Biochemist: This site on ribonuclease H from the fish Nothobranchius mixes acidic and basic side chains with a few greasy ones, so a binder has to pair charges and cover nonpolar surface in the same small area. We have a nanobody to start from.

Target: MGLAACQHCSDDAIASVPPPSPPQTLLNHNHHYYDQSVCADLPTVYVDGSAFRHGPAPGAGVGVVWVDGDRRESQCYSLGERTSQFAEVAGIVIVLRGARDRGFRKLVICTDSDYTRLSFLCHLPSWKSNGFQTANRKPVKHEALFRACDILMTALDMHVYWRKVKGHSCAPSPEKELNDPGLF

Starting nanobody: QVQLVESGGGLVQPGGSLRLSCAASGFTSKIRRMAWFRQAPGKEREGVSWLSFNEDSTTYVDSVKDRFTISRHNANNTVYLQMNMLKPEDTAIYYCAATKYFGGRLDNGKDAYWGQGTQVTVSS

Predicted starting complex, target first:
């Protein structure tokens, strides 16, 4: 979304008024929509965060599949009792750290989460400018997770291309838990 | 068959320059990373410079920074190593390595294809 549109003024009124300052257009340097021509030459990761509300052990988890040519590498993480939205953003933290550890500065993240994808593509720039507040002047939900992603990507100049995909489940495993609450 | 062919080695005086080339052929998948390694007499093979094709990013070992430049021909699988201000300690066999994986290891893994090497001798 570019500059705010206004009703056309008469030529006389425009000539006598200095042009308005351009709106603060926040660069989204690190986040991109999917582009087949670019993304065909990038490593790809599938990430799925989910929560389970029924059964004897409700919880949340993240499934990750790294794709590199004919190679696949899978991990699953348990998050304890968390919402699915928490799991979706926590999954991005996990993936970005995984990309750092693999030396990838550019990658495709495939997710079925519009919440996650659109938060980074559409909302992150304004959140960074307003101290991570919603329109109701409340803190952005999961602010710490979004900040962790942004700090890492900015420090390493990482670029993510977001691809919307159909979800697949990598059910959380009770044996795999994230032990560092400071990361989330 | 996959082949990497190095060329451009030779004898040069200290302070001189050489340009090495590595032409890759026979790959059925895109090459994702290429690198130059060298092995001096009596020493272990060491990495010199790396190029990631998808990011157009280059890395160098400290001892060659600002003297060596890795580059590639646009749109093909040929990489070059321009070596300037050569020193006697740069004397080595120079090897080209390539991988089809974004995360492939080039230093000692089975992910890499290797050329036969080309001799560079820097002698006063």
């Amino acid at each position: 979304m570019g500059l705010a549109a206004c009703q056309h003024c008469s030529d006389d009124a425009i000539a006598s008024v200095p042009p308005p300052s351009p709106p603060q257009t926040l660069l989204n340097h690190n986040h991109h929509y999917y582009d087949q021509s670019v993304c065909a030459d990038l490593p790809t990761v599938y990430v799925d965060g989910s929560a389970f509300r029924h059964g004897p052990a409700p919880g949340a988890g993240v499934g990750v599949v790294w794709v590199d040519g004919d190679r696949r590498e899978s991990q699953c993480y348990s998050l304890g009792e968390r919402t699915s939205q928490f799991a979706e953003v926590a999954g991005i933290v996990i993936v970005l750290r995984g990309a750092r550890d693999r030396g990838f500065r550019k990658l495709v993240i495939c997710t079925d989460s519009d919440y996650t994808r659109l938060s980074f593509l559409c909302h992150l720039p304004s959140w960074k400018s307003n101290g991570f507040q919603t329109a109701n002047r409340k803190p952005v939900k999961h602010e710490a997770l979004f900040r962790a992603c942004d700090i890492l990507m900015t420090a390493l100049d990482m670029h993510v291309y977001w691809r919307k995909v159909k979800g697949h489940s990598c059910a959380p495993s009770p044996e795999k838990e994230l032990n560092d609450p400071g990361l989330f | 068959q996959v082949q990497l062919v190095e060329s451009g080695g030779g004898l040069v005086q200290p302070g001189g320059s050489l340009r090495l080339s590595c032409a890759a052929s026979g790959f059925t998948s895109k090459i994702r990373r290429m690198a130059w390694f060298r092995q001096a007499p009596g020493k272990e093979r060491e990495g010199v410079s790396w190029l990631s094709f998808n990011e157009d990013s280059t890395t160098y070992v400290d001892s060659v920074k600002d003297r060596f430049t890795i580059s590639r021909h646009n749109a093909n699988n040929t990489v070059y190593l321009q070596m300037n201000m050569l020193k006697p300690e740069d004397t080595a066999i120079y090897y080209c390595a390539a991988t089809k994986y974004f995360g492939g290891r080039l230093d000692n893994g089975k992910d890499a294809y290797w050329g036969q090497g080309t001799q560079v001798t820097v002698s006063s």

How do they meet?

Structural biologist: The structures and binding changes I describe all come from computation, not lab measurement. Numbering runs sequentially along each chain, without an antibody scheme. In the binder's CDR1, K30 and R32 form salt bridges with target D41. In CDR2, N54 touches target L42, and E55 hydrogen-bonds to the backbone of target R105 and K106. In CDR3, Y101 lies against target D68, D70 and R71, F102 nestles among target D41, L42, P43, D68 and F104, and D111 pairs with target R71.

Biochemist: Each variant builds on the best design so far, the parent. Does the nanobody bind better with G103L?

Structural biologist: No, it is predicted to bind worse. Leucine keeps this CDR3 glycine's backbone hydrogen bond to target D68 and adds contact with target R102 and F104, but binder Y101 no longer rests against D70. The added bulk may nudge the loop out of place.

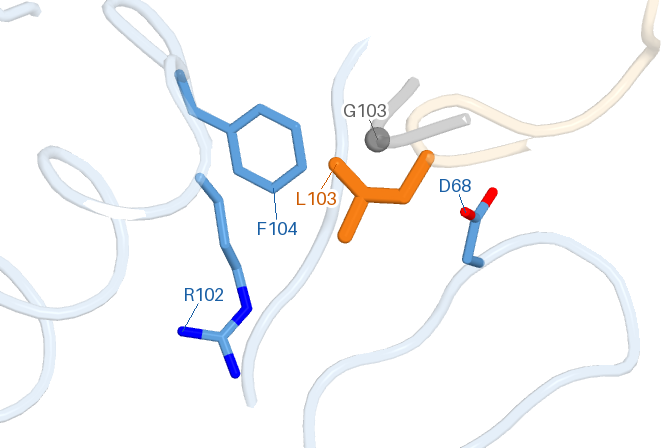
G103L near target D68, R102 and F104, with the old side chain gray, the new one orange and target residues blue. Throughout, dashed lines are the polar contacts of just the one model drawn; a bond that most other predictions lack is treated as absent in the text.

Biochemist: Is binding preserved, improved or reduced following N54Y?

Structural biologist: Reduced, in the prediction. The ring trades asparagine's contact with target L42 for P43. Binder E55 loses its hydrogen bond to the target K106 backbone, and Y101 its packing against D70, so the ring seems to unsettle other contacts here.

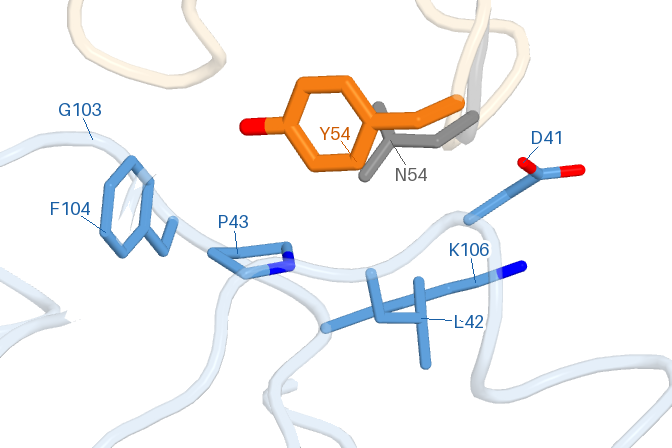
N54Y beside target L42, P43 and K106.

Biochemist: True or false: N54Y/E55D/R105I changes binding very little.

Structural biologist: False; predicted binding improves, and this becomes the parent. Y54 now reaches target F104 as well as P43, while D55 holds the backbone of both target R105 and K106. Binder R33 gains a hydrogen bond to the target R102 backbone, S57 meets target R105, and L106 meets target R102, though Y101 again loses its packing against D70. Binder position 105 makes no lasting contact before or after. Perhaps the shorter acid lets the ring settle, but I cannot separate E55D from R105I.

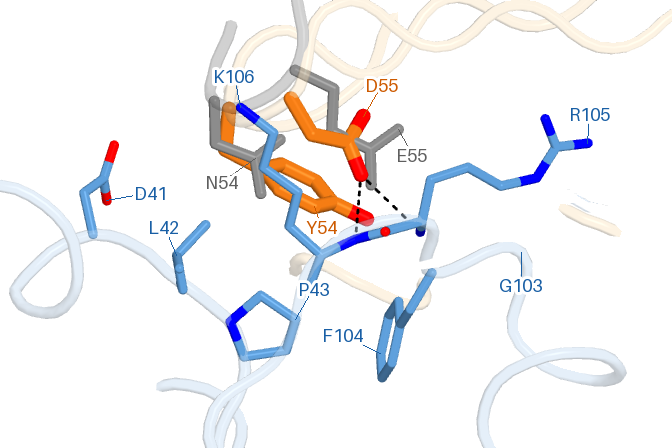
E55D and N54Y with target P43, F104, R105 and K106.

Biochemist: Does R33W/F102W/D111T retain, exceed or fall short of the new parent's binding?

Structural biologist: It is predicted to fall far short, with no reliable placement on the target. It gives up R33's hydrogen bonds to the backbone of target R102 and G103, removes D111's salt bridge to target R71, and enlarges the ring at 102. Any of these could be responsible.

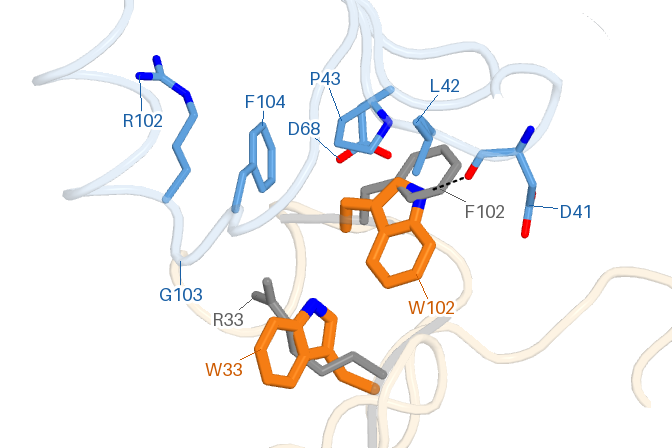
F102W and R33W among target L42, P43, D68, R102 and F104.

Biochemist: Would you expect Y54F to help the binder engage the target?

Structural biologist: Yes, it should help, so it is carried forward as the parent. Phenylalanine lies against target P43 and F104 just as tyrosine does, so the contacts don't explain the gain. Possibly this nonpolar patch offers the hydroxyl nothing to replace the water it sheds.

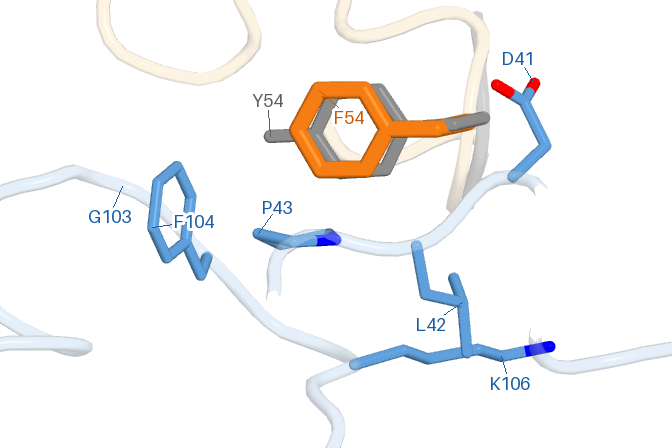
Y54F next to target P43 and F104.

Biochemist: Does Y101W lose or gain affinity relative to that parent?

Structural biologist: It loses a great deal of predicted affinity, and the complex becomes uncertain. Tyrosine leans on target D68 and R71 and hydrogen-bonds to D70. Tryptophan is aromatic too, but its larger shape and differently placed donor probably cannot do both jobs.

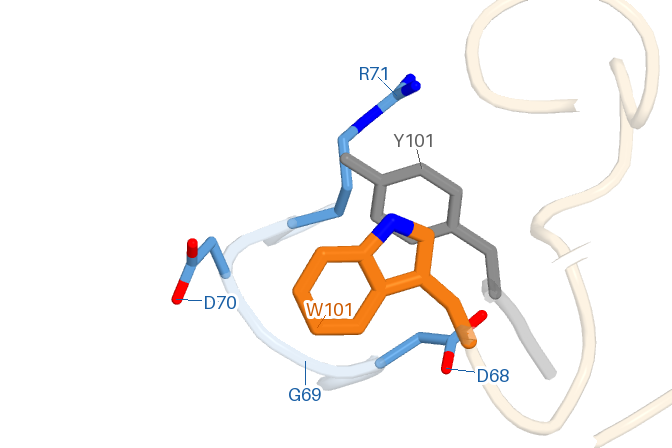
Y101W by target D68, D70 and R71.

Biochemist: Is binding better with Y101N?

Structural biologist: No, it is predicted to be far worse, again without a dependable binding mode. Asparagine can hydrogen-bond, but it is probably too short to reach target D70 and has no ring to lay against R71. With tryptophan, this suggests the site needs tyrosine's particular geometry.

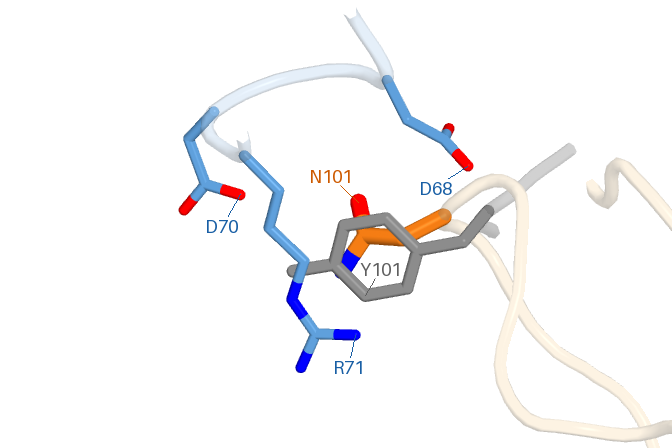
Y101N overlaid on the parent's pose, with target D68, D70 and R71.

Biochemist: Does D55T preserve, improve or reduce binding?

Structural biologist: It sharply reduces predicted binding, and the nanobody's position is unresolved. Aspartate hydrogen-bonds to the backbone of target R105 and K106, where a negative charge also suits the basic surroundings. Threonine is neutral and branched, and probably cannot match a carboxylate there.

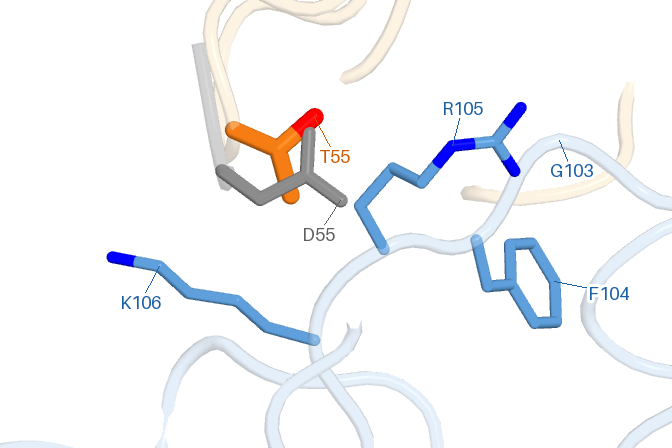
D55T alongside target R105 and K106.

Biochemist: True or false: R33H makes little difference.

Structural biologist: False; modelled binding deteriorates greatly. Arginine reaches the backbone of target R102 and G103, whereas histidine makes no consistent contact, and binder D55 loses its bond to target K106 too. Arginine's length and hydrogen-bond donors seem to help hold this stretch of the target.

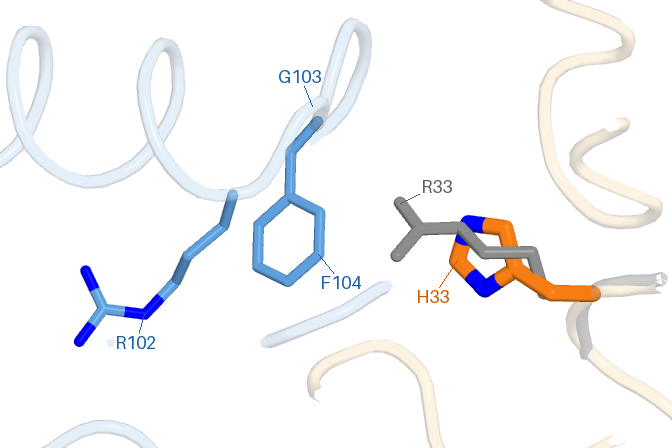
R33H facing target R102, G103 and F104.

Biochemist: Does F102L retain the parent's binding, exceed it or fall short?

Structural biologist: It falls far short in the prediction. Leucine keeps the backbone hydrogen bond to target D68 and still touches P43, D68 and F104, but no longer reaches D41 or L42. Being hydrophobic is apparently not enough; the broad ring seems necessary to span this patch.

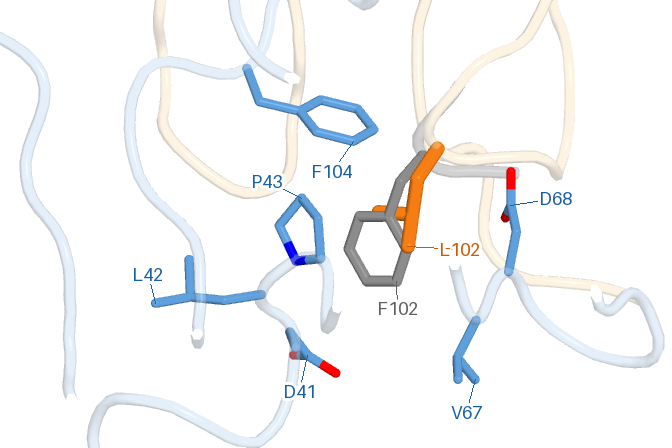
F102L amid target D41, L42, P43, D68 and F104.

Biochemist: Should R33K/F54Y/Y101L help engagement?

Structural biologist: No, it should hinder it badly, and no trustworthy complex emerges. Lysine keeps the charge at 33 but lacks the guanidinium that bonds to the target backbone. The hydroxyl returns at 54, and leucine at 101 has no donor for target D70. Their shares of the loss are unknown.

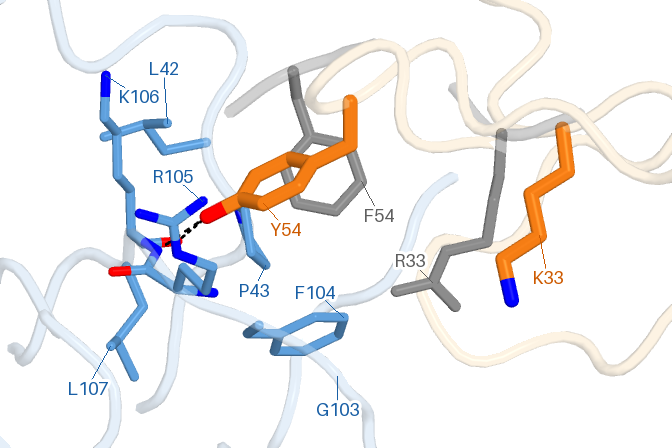
F54Y and R33K around target P43, G103 and F104.

Biochemist: Is affinity lost or gained with R32G/Y101L/F102R?

Structural biologist: Much is lost, by prediction, and the binding mode is unclear. The variant removes R32's salt bridge to target D41 and Y101's hydrogen bond to D70, and puts a charge where F102 covers target L42, P43 and F104. Each is a plausible cause.

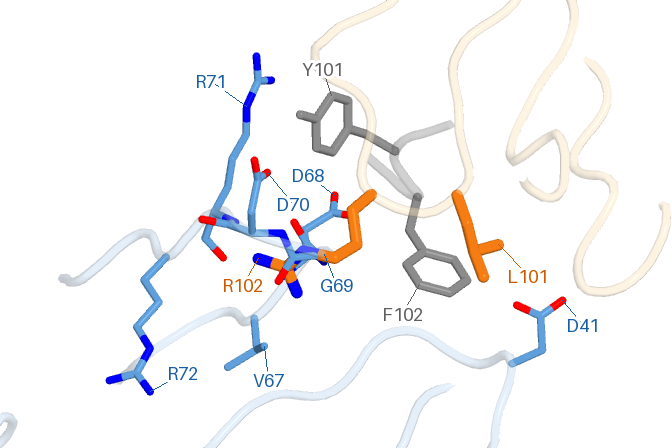
F102R and Y101L laid onto the parent's pose, near target D41, D68, D70 and R71.

Biochemist: Does F54Y/D55L/G104L bind better?

Structural biologist: No, far worse is the prediction, despite new contacts. In CDR3, L104 touches target R102 and G103, unlike the glycine, and bonds backbone to backbone with R102, while K100 pairs with target D70. Y54 trades target F104 for L42 and a bond to the R105 backbone. But L55 only rests against target R105 and K106, without aspartate's hydrogen bonds, R33 loses its bond to target R102, and S57 leaves target R105. The new contacts apparently cannot repay those losses, though no single replacement can be blamed.

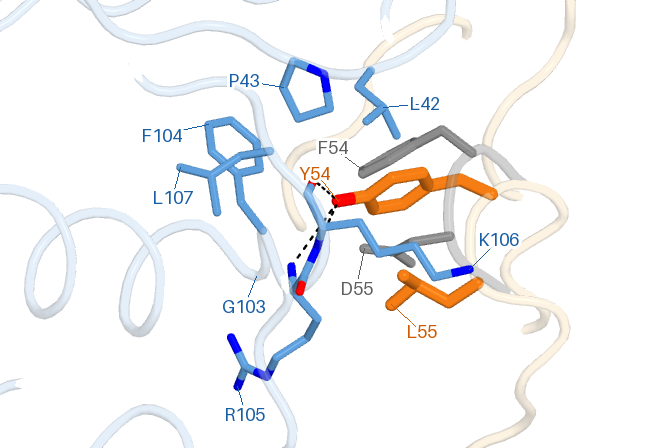
F54Y and D55L with target L42, P43, R105 and K106.

Biochemist: Is binding preserved, improved or reduced by R32N?

Structural biologist: Greatly reduced, as computed, with no convincing docked arrangement. Arginine forms a salt bridge with target D41, which the short, neutral asparagine cannot. Binder K30, which also pairs with D41 in the parent, seems insufficient alone.

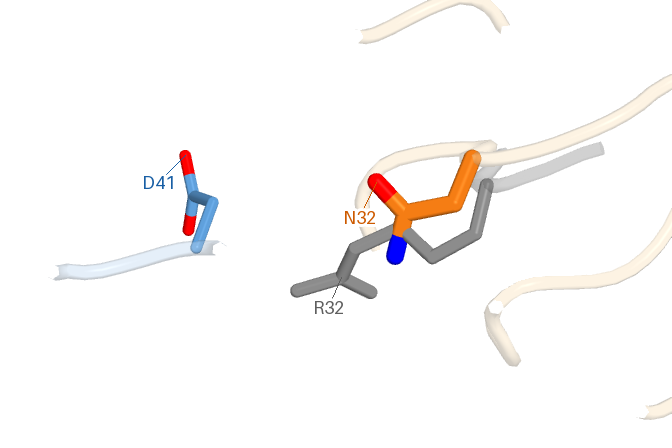
R32N opposite target D41.

Biochemist: True or false: D55N/K100E/I105K leaves binding much as it is.

Structural biologist: False; predicted binding deteriorates severely, and the placement is unreliable. Asparagine keeps aspartate's size but drops its charge beside target R105 and K106. Binder K100 and I105 have no persistent target contacts, yet changing their charges could matter too, so D55N is only a suspect.

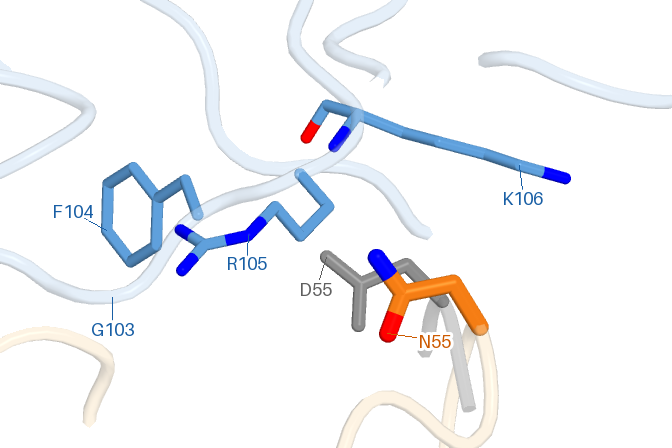
D55N superimposed on the parent's pose, beside target R105 and K106.

Biochemist: Does R33K/G103M/D111F retain, exceed or fall short of the parent's binding?

Structural biologist: It is expected to fall far short, and its orientation is in doubt. It alters the arginine that holds the target R102 and G103 backbone, adds bulk where the binder's backbone bonds to target D68, and removes the acid paired with target R71. These effects cannot be disentangled.

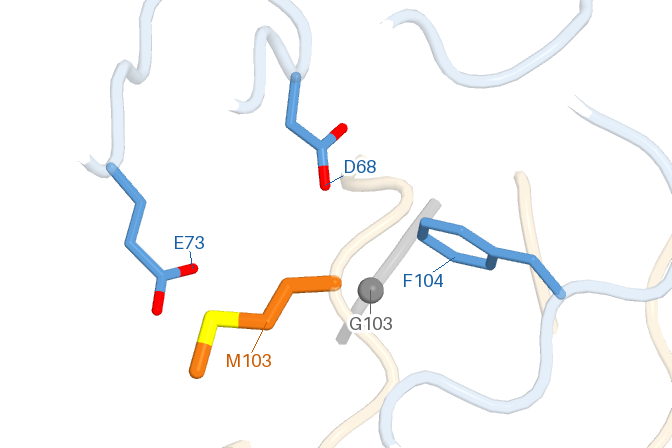
G103M placed on the parent's pose, near target D68, E73 and F104.

Biochemist: Which design comes out best overall?

Structural biologist: The one carrying N54F/E55D/R105I relative to the start. It is predicted to bind far better than the starting nanobody, with a confidently modelled interface.

Final nanobody: QVQLVESGGGLVQPGGSLRLSCAASGFTSKIRRMAWFRQAPGKEREGVSWLSFFDDSTTYVDSVKDRFTISRHNANNTVYLQMNMLKPEDTAIYYCAATKYFGGILDNGKDAYWGQGTQVTVSS

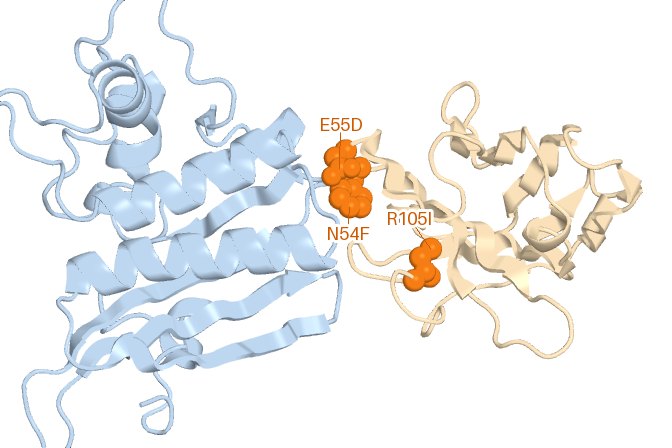
The whole final complex, with the target pale blue, the binder pale orange and side chains that differ from the start as orange spheres.

Biochemist: So what does this target want from a binder?

Structural biologist: The predictions favor phenylalanine at binder 54 and 102, covering the nonpolar patch around target P43 and F104, and tyrosine at 101, lying against target D68 and R71 while bonding to D70. Around these rings they favor arginine at 32 for target D41, arginine at 33 for the backbone of target R102 and G103, and aspartate at 55 for the backbone of target R105 and K106. Binder K30 and D111 add salt bridges, though neither is varied alone.

Avoid shortening those arginines, neutralizing 55, resizing the rings at 101 and 102, or adding bulk at binder G103. Extra contacts are a poor trade when they disturb existing hydrogen bonds. And judge replacements in context: a ring at 54 lowers predicted binding as a lone tyrosine, yet belongs to the best design as phenylalanine alongside D55 and I105.